# Designing a minibinder for 3-dehydroquinate dehydratase

The target was 3-dehydroquinate dehydratase from unclassified Candidatus Hadarchaeia.

Target sequence: MITLGGRQIKTPAICAAIIGEDVGAMAAGIAKAIEQRADIIEIRLDGLRKWGDWEKLLKTDAPLILTNRAEREGGRFKGEERTRINHLLKGLAEGVSCVDIELSTSQPLLDEIKKAAKKRGTSLLLTHHDFNSTPSIDTLTDIAKRMTDAGCDIVKIITFAKTPRDVLTVLDFLTQVPNSVAVPVIAFAMGEAGRLSRIAAPLFGSPIVYAAADEATAPGQFDVETAKRLLREFG

Starting binder: MKKFSDMSEEEIFEIFAKFRGGLGFDPLENILEKLIKLINSSDDDDLDEDELIFYLFLLKFMYKNEKEFDDFVKKKE

Modelled complex:
Amino acid sequence: MITLGGRQIKTPAICAAIIGEDVGAMAAGIAKAIEQRADIIEIRLDGLRKWGDWEKLLKTDAPLILTNRAEREGGRFKGEERTRINHLLKGLAEGVSCVDIELSTSQPLLDEIKKAAKKRGTSLLLTHHDFNSTPSIDTLTDIAKRMTDAGCDIVKIITFAKTPRDVLTVLDFLTQVPNSVAVPVIAFAMGEAGRLSRIAAPLFGSPIVYAAADEATAPGQFDVETAKRLLREFG
Amino acid sequence: MKKFSDMSEEEIFEIFAKFRGGLGFDPLENILEKLIKLINSSDDDDLDEDELIFYLFLLKFMYKNEKEFDDFVKKKE
């Protein structure tokens, strides 16, 4: 079980990540994710070129994760950091279930998000991407501790796997990290070898699987229906 | 393929023994290589989900039971 903004969700949960260039495209993706019975919907704002009345997406009757992924962490957001954060603050004012923000965000801006999230009862998910490697378990654990010290409710750490050993490191990290932090930890690895970790991670303790309802938001994502079939066998 | 849940510990250990290999082999890494090939060579409707699930459970079981496997191998000698 995990909690997103006071909503309890059975784990492992499937999160459909939705990205699009306009509100209409994103709304269609959300509808498809609901039809496929995803447990959580991630709204990735960073793909929007036409922002319009985007806050309407937050009226979705499902647990939501609101993300405006910074370019430095692999996102598509173009513009000033202040603007990126202001979009998240607007979503927080609407009472979204969960907000995803990067640990690399400057402390003053992170403090603004933390304050707004606390005021609304929104869960704070902190994220870190390593696009080049899979660090040691000690390093991954230190990152998780930094996120917890920063006040997150959920840790998300994404690495890059060059070898099968890198995948094993991530899975081992998932089994060991509960000894060091008291919040749920999401982890998996990018890359051709890392694709396996997207579905193996739940067996080793990761509470959320990111999946594609329509177009993949990241290389190697399983679609929602495949992820559901595989996770059903775990439980 | 026999379902993982229907197998005894000894049957599981016999299968895992196939992944030991020679000097310098890590059997957990060998299972991971098998899994990576299964997922990456089957990019469409060709994914053998039953085989994938079997080897995922094998990976998880052996991750937890490496000492017991070592004892099993010694007992057979």
């Amino acid at each position: 079980m995990i909690t997103l903004g006071g909503r309890q969700i059975k784990t492992p949960a499937i999160c459909a990540a939705i990205i699009g260039e306009d509100v209409g495209a994103m709304a269609a993706g959300i509808a498809k994710a609901i039809e496929q019975r995803a447990d959580i919907i991630e709204i990735r704002l960073d793909g929007l070129r036409k922002w319009g009345d985007w806050e309407k997406l937050l009226k979705t009757d499902a647990p939501l994760i609101l993300t405006n992924r910074a370019e430095r962490e692999g996102g598509r957001f173009k513009g000033e950091e202040r603007t990126r954060i202001n979009h998240l603050l607007k979503g927080l004012a609407e009472g979204v279930s969960c907000v995803d923000i990067e640990l690399s965000t400057s402390q003053p801006l992170l403090d603004e998000i933390k304050k707004a999230a606390k005021k609304r009862g929104t869960s704070l998910l902190l994220t870190h991407h390593d696009f080049n490697s899979t660090p040691s378990i000690d390093t991954l654990t230190d990152i998780a501790k930094r996120m917890t010290d920063a006040g997150c409710d959920i840790v998300k750490i994404i690495t890059f796997a060059k070898t099968p050993r890198d995948v094993l490191t991530v899975l081992d990290f998932l089994t060991q990290v509960p000894n060091s932090v008291a919040v749920p930890v999401i982890a998996f690895a990018m890359g051709e070898a890392g694709r396996l970790s997207r579905i193996a991670a739940p067996l080793f303790g990761s509470p959320i699987v990111y999946a594609a309802a329509d177009e993949a938001t990241a290389p190697g994502q399983f679609d929602v229906e495949t992820a559901k079939r595989l996770l059903r066998e775990f439980g | 393929m026999k379902k993982f849940s229907d197998m005894s510990e000894e049957e599981i250990f016999e299968i895992f023994a196939k992944f030991r290999g020679g000097l310098g082999f890590d059997p957990l890494e060998n299972i991971l290589e098998k899994l990576i090939k299964l997922i990456n060579s089957s990019d469409d409707d060709d994914l053998d989900e039953d085989e994938l699930i079997f080897y995922l459970f094998l990976l998880k079981f052996m991750y937890k039971n490496e000492k017991e496997f070592d004892d099993f191998v010694k007992k057979k000698e």

All structures and binding outcomes here are model predictions, so experiments might show something different.

## Trial 1

With leucine in place of Phe25, alanine in place of Glu33 and valine in place of Ile39 in the binder, predicted binding improved relative to the start. Val39 kept the backbone hydrogen bond to target Arg195 and the packing against target Leu196 and Phe222. Ala33 only grazed target Pro164, and position 25 still had no steady contact. Binder Leu28 newly reached target Leu168, which may have helped. All three replacements carried forward as the current lead.

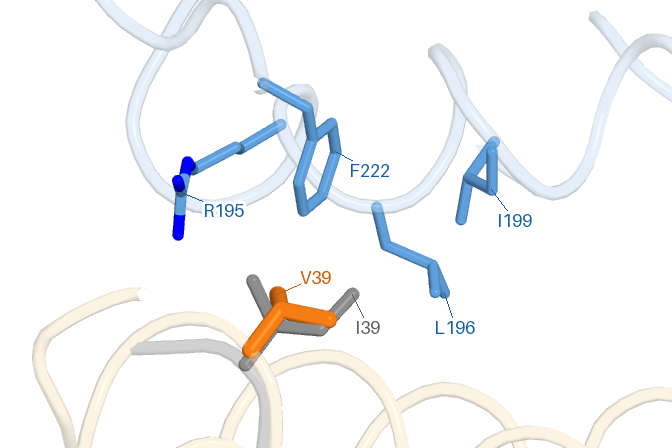
Valine (orange) in place of Ile39 (gray), with target Arg195, Leu196, Ile199 and Phe222 in blue. These views use one predicted model apiece and draw its polar contacts as dashes; the text goes by what most predictions agree on, which may be fewer bonds.

## Trial 2

For aspartate in place of Val39, isoleucine in place of Leu59 and phenylalanine in place of Tyr63, essentially no change in binding was predicted. Asp39 formed a salt bridge with target Arg195 but left target Phe222. Phe63, lacking the hydroxyl, lost hydrogen bonds to target Asp172 and Thr175, while it and Ile59 both reached target Leu168. Gains and losses perhaps cancelled, and the current lead stayed.

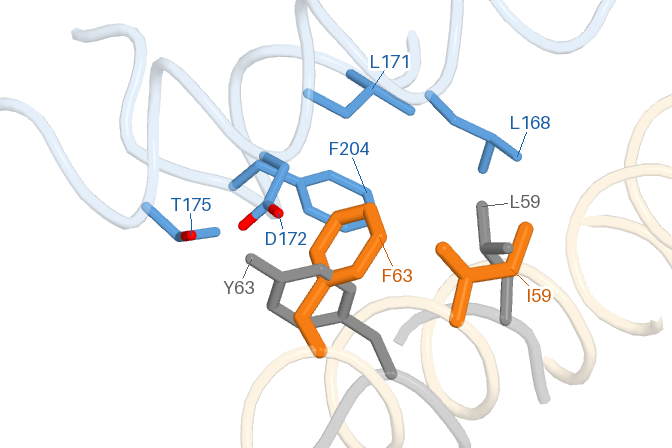
Phenylalanine in place of Tyr63 and isoleucine in place of Leu59, with target Leu168, Asp172, Thr175 and Phe204.

## Trial 3

With leucine in place of Glu29, aspartate in place of Ile53 and leucine in place of Lys60, affinity was estimated to be far lower than the current lead's. The variant could not be placed reliably. Plausibly, it suffered from losing Glu29's salt bridge to target Arg165 and from putting a charge beside hydrophobic target Leu230 and Phe234.

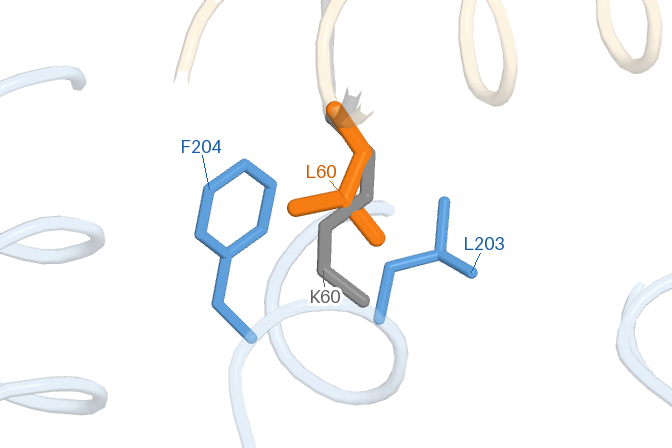
Leucine in place of Lys60, laid onto the earlier pose, with target Leu203 and Phe204.

## Trial 4

With glycine in place of Glu29, glutamine in place of Phe57 and phenylalanine in place of Tyr63, binding was reduced, according to the prediction. Gly29 could not pair with target Arg165, and Gln57 gave up the ring's packing on target Leu203 and Phe234. These seemed likelier causes than Phe63, which had also appeared in the neutral trial 2.

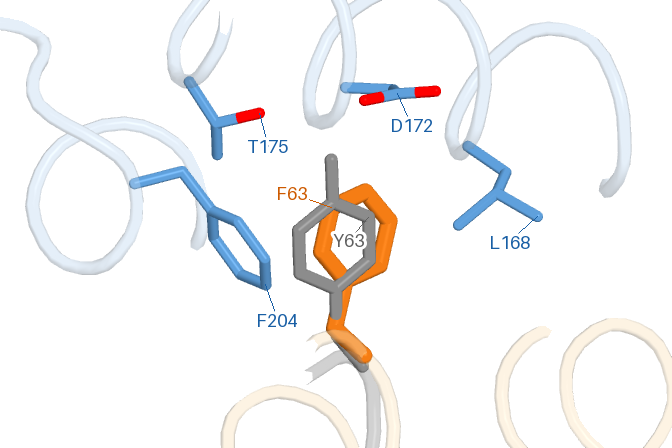
Phenylalanine in place of Tyr63, with target Leu168, Asp172, Thr175 and Phe204.

## Trial 5

Tyrosine in place of Leu35, glutamate in place of Asn40 and arginine in place of Leu59 greatly weakened predicted binding relative to the current lead. No dependable complex emerged. The leucines had rested on target Leu196 and Phe204, respectively, and Asn40 had hydrogen-bonded to the backbone of target Glu192. Larger or charged side chains may have fitted these spots poorly.

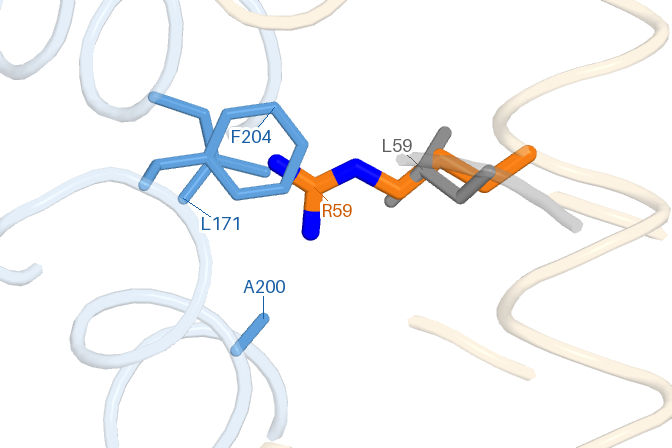
Arginine in place of Leu59, laid onto the earlier pose, with target Leu171, Ala200 and Phe204.

## Trial 6

For phenylalanine in place of Leu47, glutamine in place of Ile53 and phenylalanine in place of Tyr63, the predicted change in binding was a decrease. Phe47 gained packing on target Phe222 and Leu230, while Gln53 traded packing on that leucine for a hydrogen bond to its backbone. Binder Phe57 lost target Leu203 and Phe234, possibly outweighing the gains.

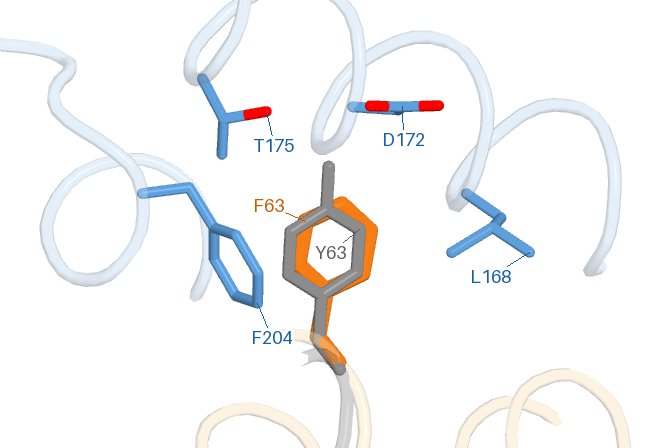
Phenylalanine in place of Tyr63, beside target Leu168, Asp172, Thr175 and Phe204.

## Trial 7

The variant with asparagine in place of Glu29, isoleucine in place of Val39 and methionine in place of Lys60 had an estimated affinity far below the current lead's. Its placement was uncertain. Ile39 had fitted in the starting design, so suspicion fell on removing Glu29's salt bridge to target Arg165 and Lys60's hydrogen bond to the backbone of target Leu203.

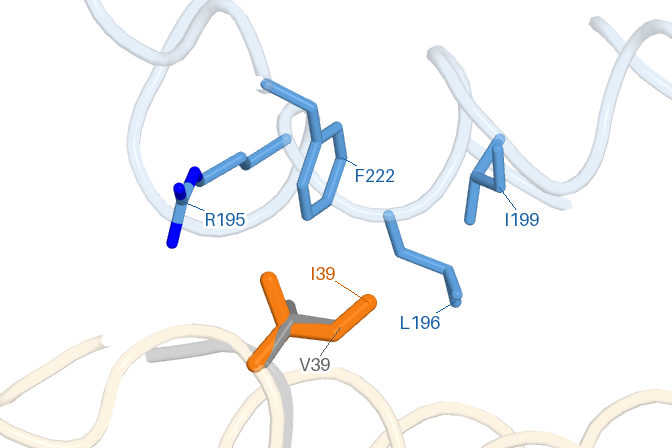
Isoleucine in place of Val39, with target Arg195, Leu196, Ile199 and Phe222.

## Trial 8

With glutamine in place of Leu32, valine in place of Glu49 and lysine in place of Tyr63, binding was sharply reduced, at least as modelled. Gln32 hydrogen-bonded to the backbone of target Pro164 but lost target Val167. Val49 gave up the salt bridge to target Arg229. Lys63 formed one with target Asp172, apparently too little compensation.

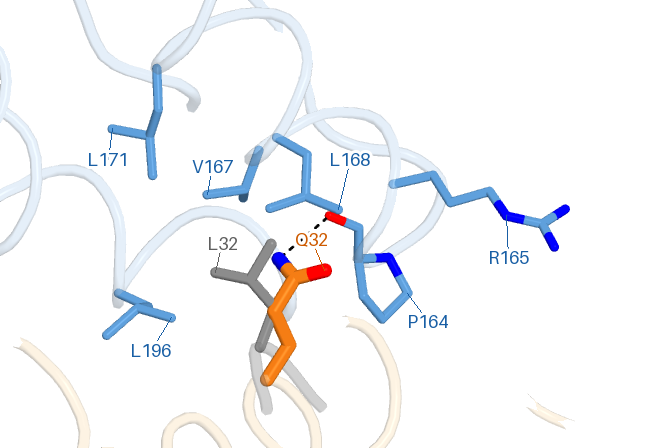
Glutamine in place of Leu32, with target Pro164, Val167 and Leu168.

## Trial 9

Alanine in place of Leu28, tyrosine in place of Leu47 and asparagine in place of Glu49 weakened computed binding relative to the current lead. Ala28 still met target Leu168, while Tyr47 found no lasting contact. Neutral Asn49 kept target Leu230 but lost the salt bridge to target Arg229, a likely contributor.

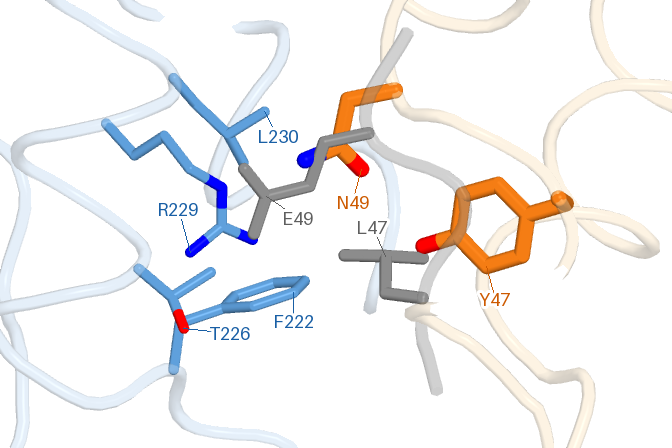
Asparagine in place of Glu49 and tyrosine in place of Leu47, with target Phe222, Thr226, Arg229 and Leu230.

## Trial 10

For phenylalanine in place of both Leu28 and Leu56, with valine in place of Tyr63, the predicted change in binding was negligible. Phe28 stayed on target Leu168. Phe56 left target Leu203 and reached target Leu196 and Ile199, while the small Val63 lost tyrosine's hydrogen bonds and nearly all its packing. New contacts may have offset that loss. The current lead was kept.

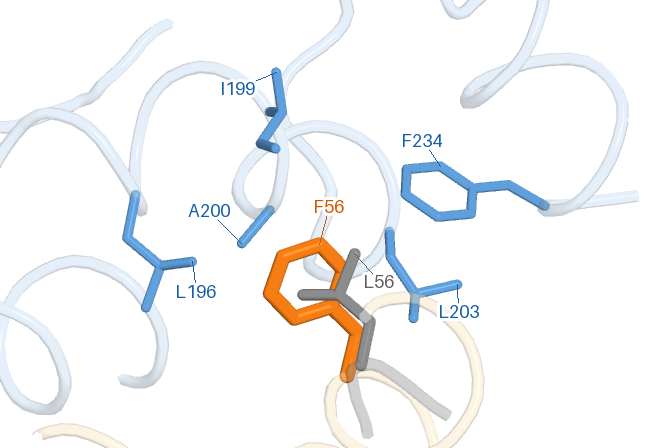
Phenylalanine in place of Leu56, with target Leu196, Ile199, Ala200, Leu203 and Phe234.

## Trial 11

With glutamate in place of Asp26, proline in place of Glu29 and isoleucine in place of Phe57, affinity was estimated to be lower than the current lead's. Position 26 kept its salt bridge to target Arg165, but position 29 lost its own. Ile57 retained target Phe234 and lost target Leu203. Either loss could have mattered, as could proline's tendency to disturb helices.

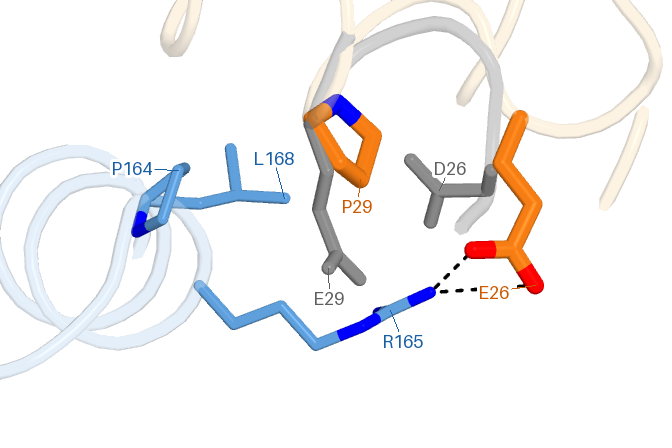
Proline in place of Glu29 and glutamate in place of Asp26, with target Pro164, Arg165 and Leu168.

## Trial 12

With leucine in place of Gly24, isoleucine in place of Leu32 and histidine in place of Tyr63, binding was improved, according to the prediction. Leu24 gave the loop a hydrophobic contact with target Pro164 that glycine had lacked. Ile32 kept target Pro164, Val167 and Leu168. His63 preserved the ring packing and the hydrogen bond to target Asp172, though not the one to target Thr175. The extra packing may explain the gain, but no replacement was tested alone. All three entered the current lead.

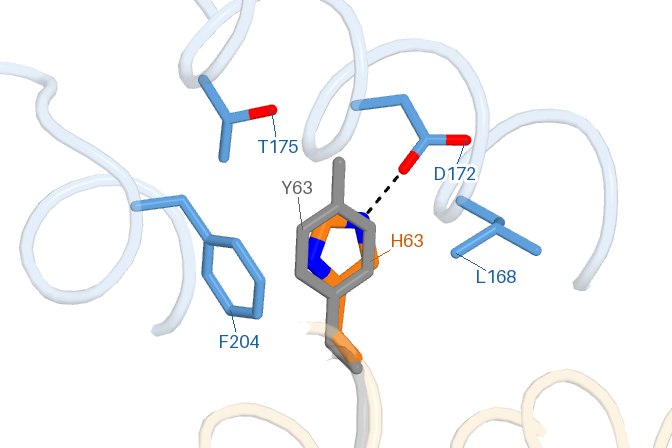
Histidine in place of Tyr63, with target Leu168, Asp172, Thr175 and Phe204.

## Trial 13

Leucine in place of Glu49, arginine in place of Leu59 and phenylalanine in place of Lys60 severely weakened predicted binding relative to the current lead. The binder shifted, with Phe60 settling against target Leu168, Leu171, Asp172 and Phe204. Leu49 lacked the salt bridge to target Arg229, and Arg59 lost target Phe204, probably an unsuitable neighbor for its charge.

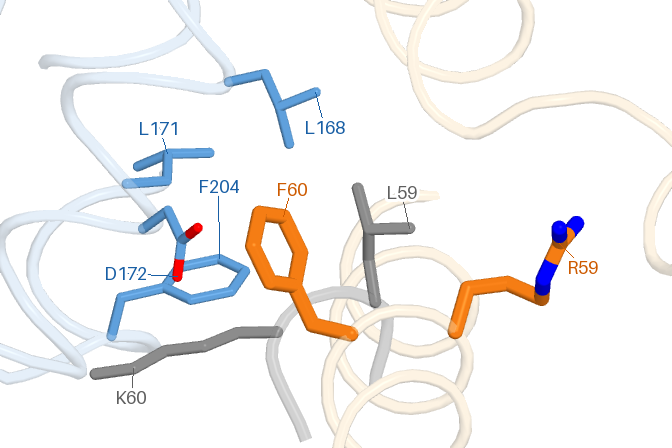
Phenylalanine in place of Lys60 and arginine in place of Leu59, with the old binder laid onto the new pose beside target Leu168, Leu171, Asp172 and Phe204.

## Trial 14

For alanine in place of Pro27, valine in place of Ile53 and glycine in place of Phe57, the computed change in binding was a large decrease. Position 27 had no steady contact either way. Val53 fell short of target Leu230, while Gly57 lost target Leu203 and only brushed target Phe234. Removing the ring likely uncovered this hydrophobic patch, and glycine may also have loosened the helix.

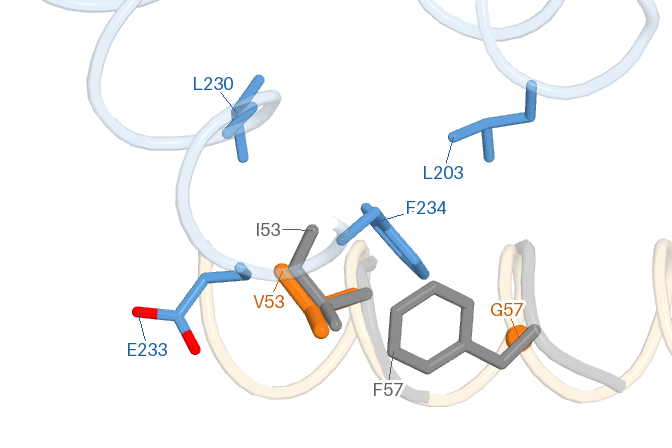
Valine in place of Ile53 and glycine in place of Phe57, with target Leu203, Leu230, Glu233 and Phe234.

## Trial 15

The variant with leucine in place of both Ile32 and Asn40, and lysine in place of Glu49, had an estimated affinity far lower than the current lead's. The binder moved, and all three positions lost steady contact. Leu32 had served in earlier leads, so likelier causes were repulsion between Lys49 and target Arg229, or Leu40's inability to replace asparagine's hydrogen bond.

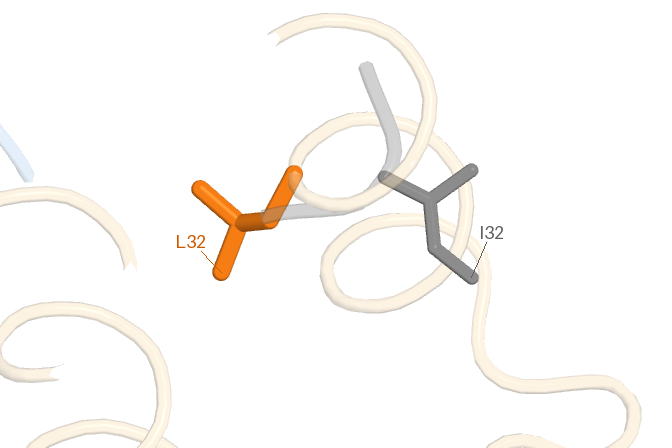
Leucine in place of Ile32, with the old binder laid onto the new pose and no target residue near enough to draw.

## Trial 16

With histidine in place of Glu29, methionine in place of Val39 and phenylalanine in place of Leu56, binding was greatly reduced, as modelled. Without a reliable pose, contacts could not explain the drop. Phe56 had been tolerated in trial 10, which pointed tentatively to the missing acid at 29 or the longer side chain at 39.

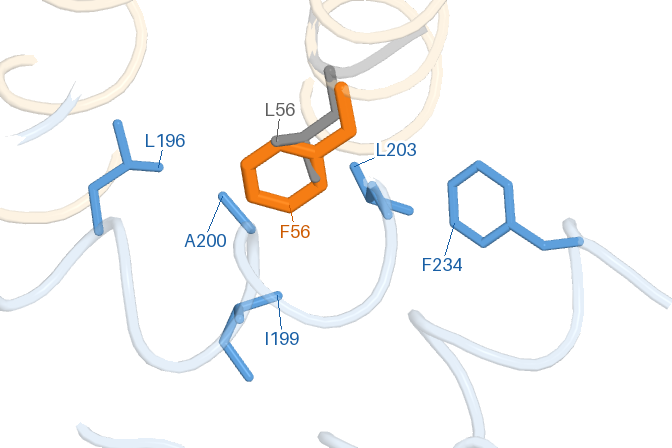
Phenylalanine in place of Leu56, beside target Leu196, Ile199, Ala200, Leu203 and Phe234.

## Trial 17

Lysine in place of Ser5, valine in place of Ile53 and glutamate in place of Lys67 left predicted binding about unchanged relative to the current lead, which stayed. Positions 5 and 67 had no steady contact before or after. Val53 kept target Glu233 but lost target Leu230 and Phe234. That tolerance suggested valine was not the main problem in trial 14.

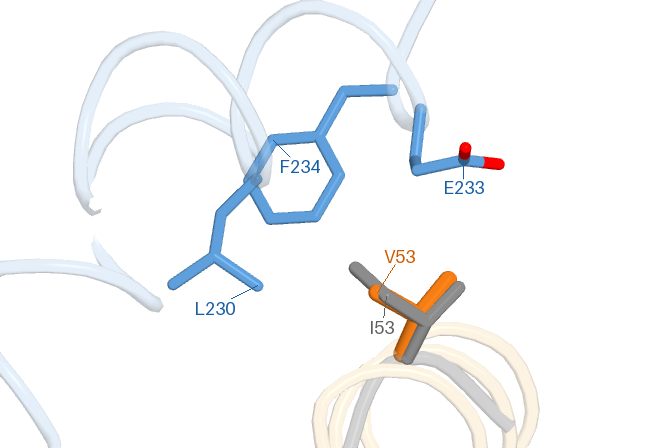
Valine in place of Ile53, with target Leu230, Glu233 and Phe234.

## The final design and what the target wants

The best design came from trial 12. It carried Leu24, Leu25, Ile32, Ala33, Val39 and His63, had a confidently modelled interface and was predicted to bind better than the start.

Final binder: MKKFSDMSEEEIFEIFAKFRGGLLLDPLENIIAKLIKLVNSSDDDDLDEDELIFYLFLLKFMHKNEKEFDDFVKKKE

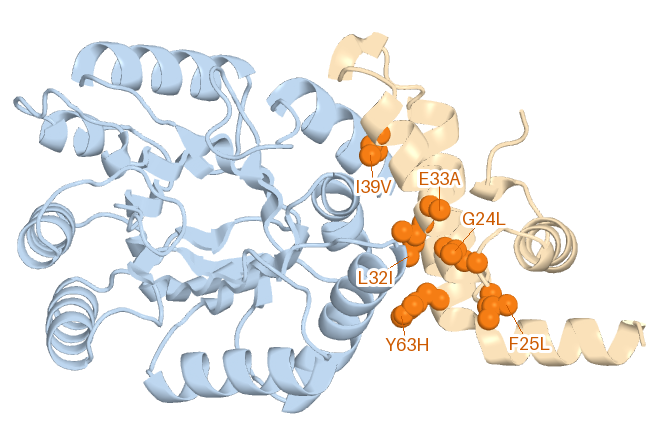
The final complex, with the target pale blue, the binder pale orange and side chains that differ from the start as orange spheres.

Replacements came in groups, so preferences at single positions remain inferences. The predictions favored a hydrophobic face on two binder helices. One placed leucine or isoleucine at 32 against target Pro164, Val167 and Leu168, with Leu35, Ile36 and Val39 around target Leu196. The other placed Ile53, Leu56, Phe57 and Leu59 across target Leu203, Phe204, Leu230 and Phe234. Valine at 53, phenylalanine at 56 and isoleucine at 59 appeared tolerable.

Around that face, the predictions favored binder Glu29 and Glu49 opposite target Arg165 and Arg229, along with binder Asn40, Lys60 and possibly Leu24. Binder position 63 was more forgiving, with histidine in the best design.

The predictions argued against removing either glutamate, replacing Phe57 or Lys60, or putting polar or charged side chains at binder positions 32, 53 or 59. Every variant that did so fared worse.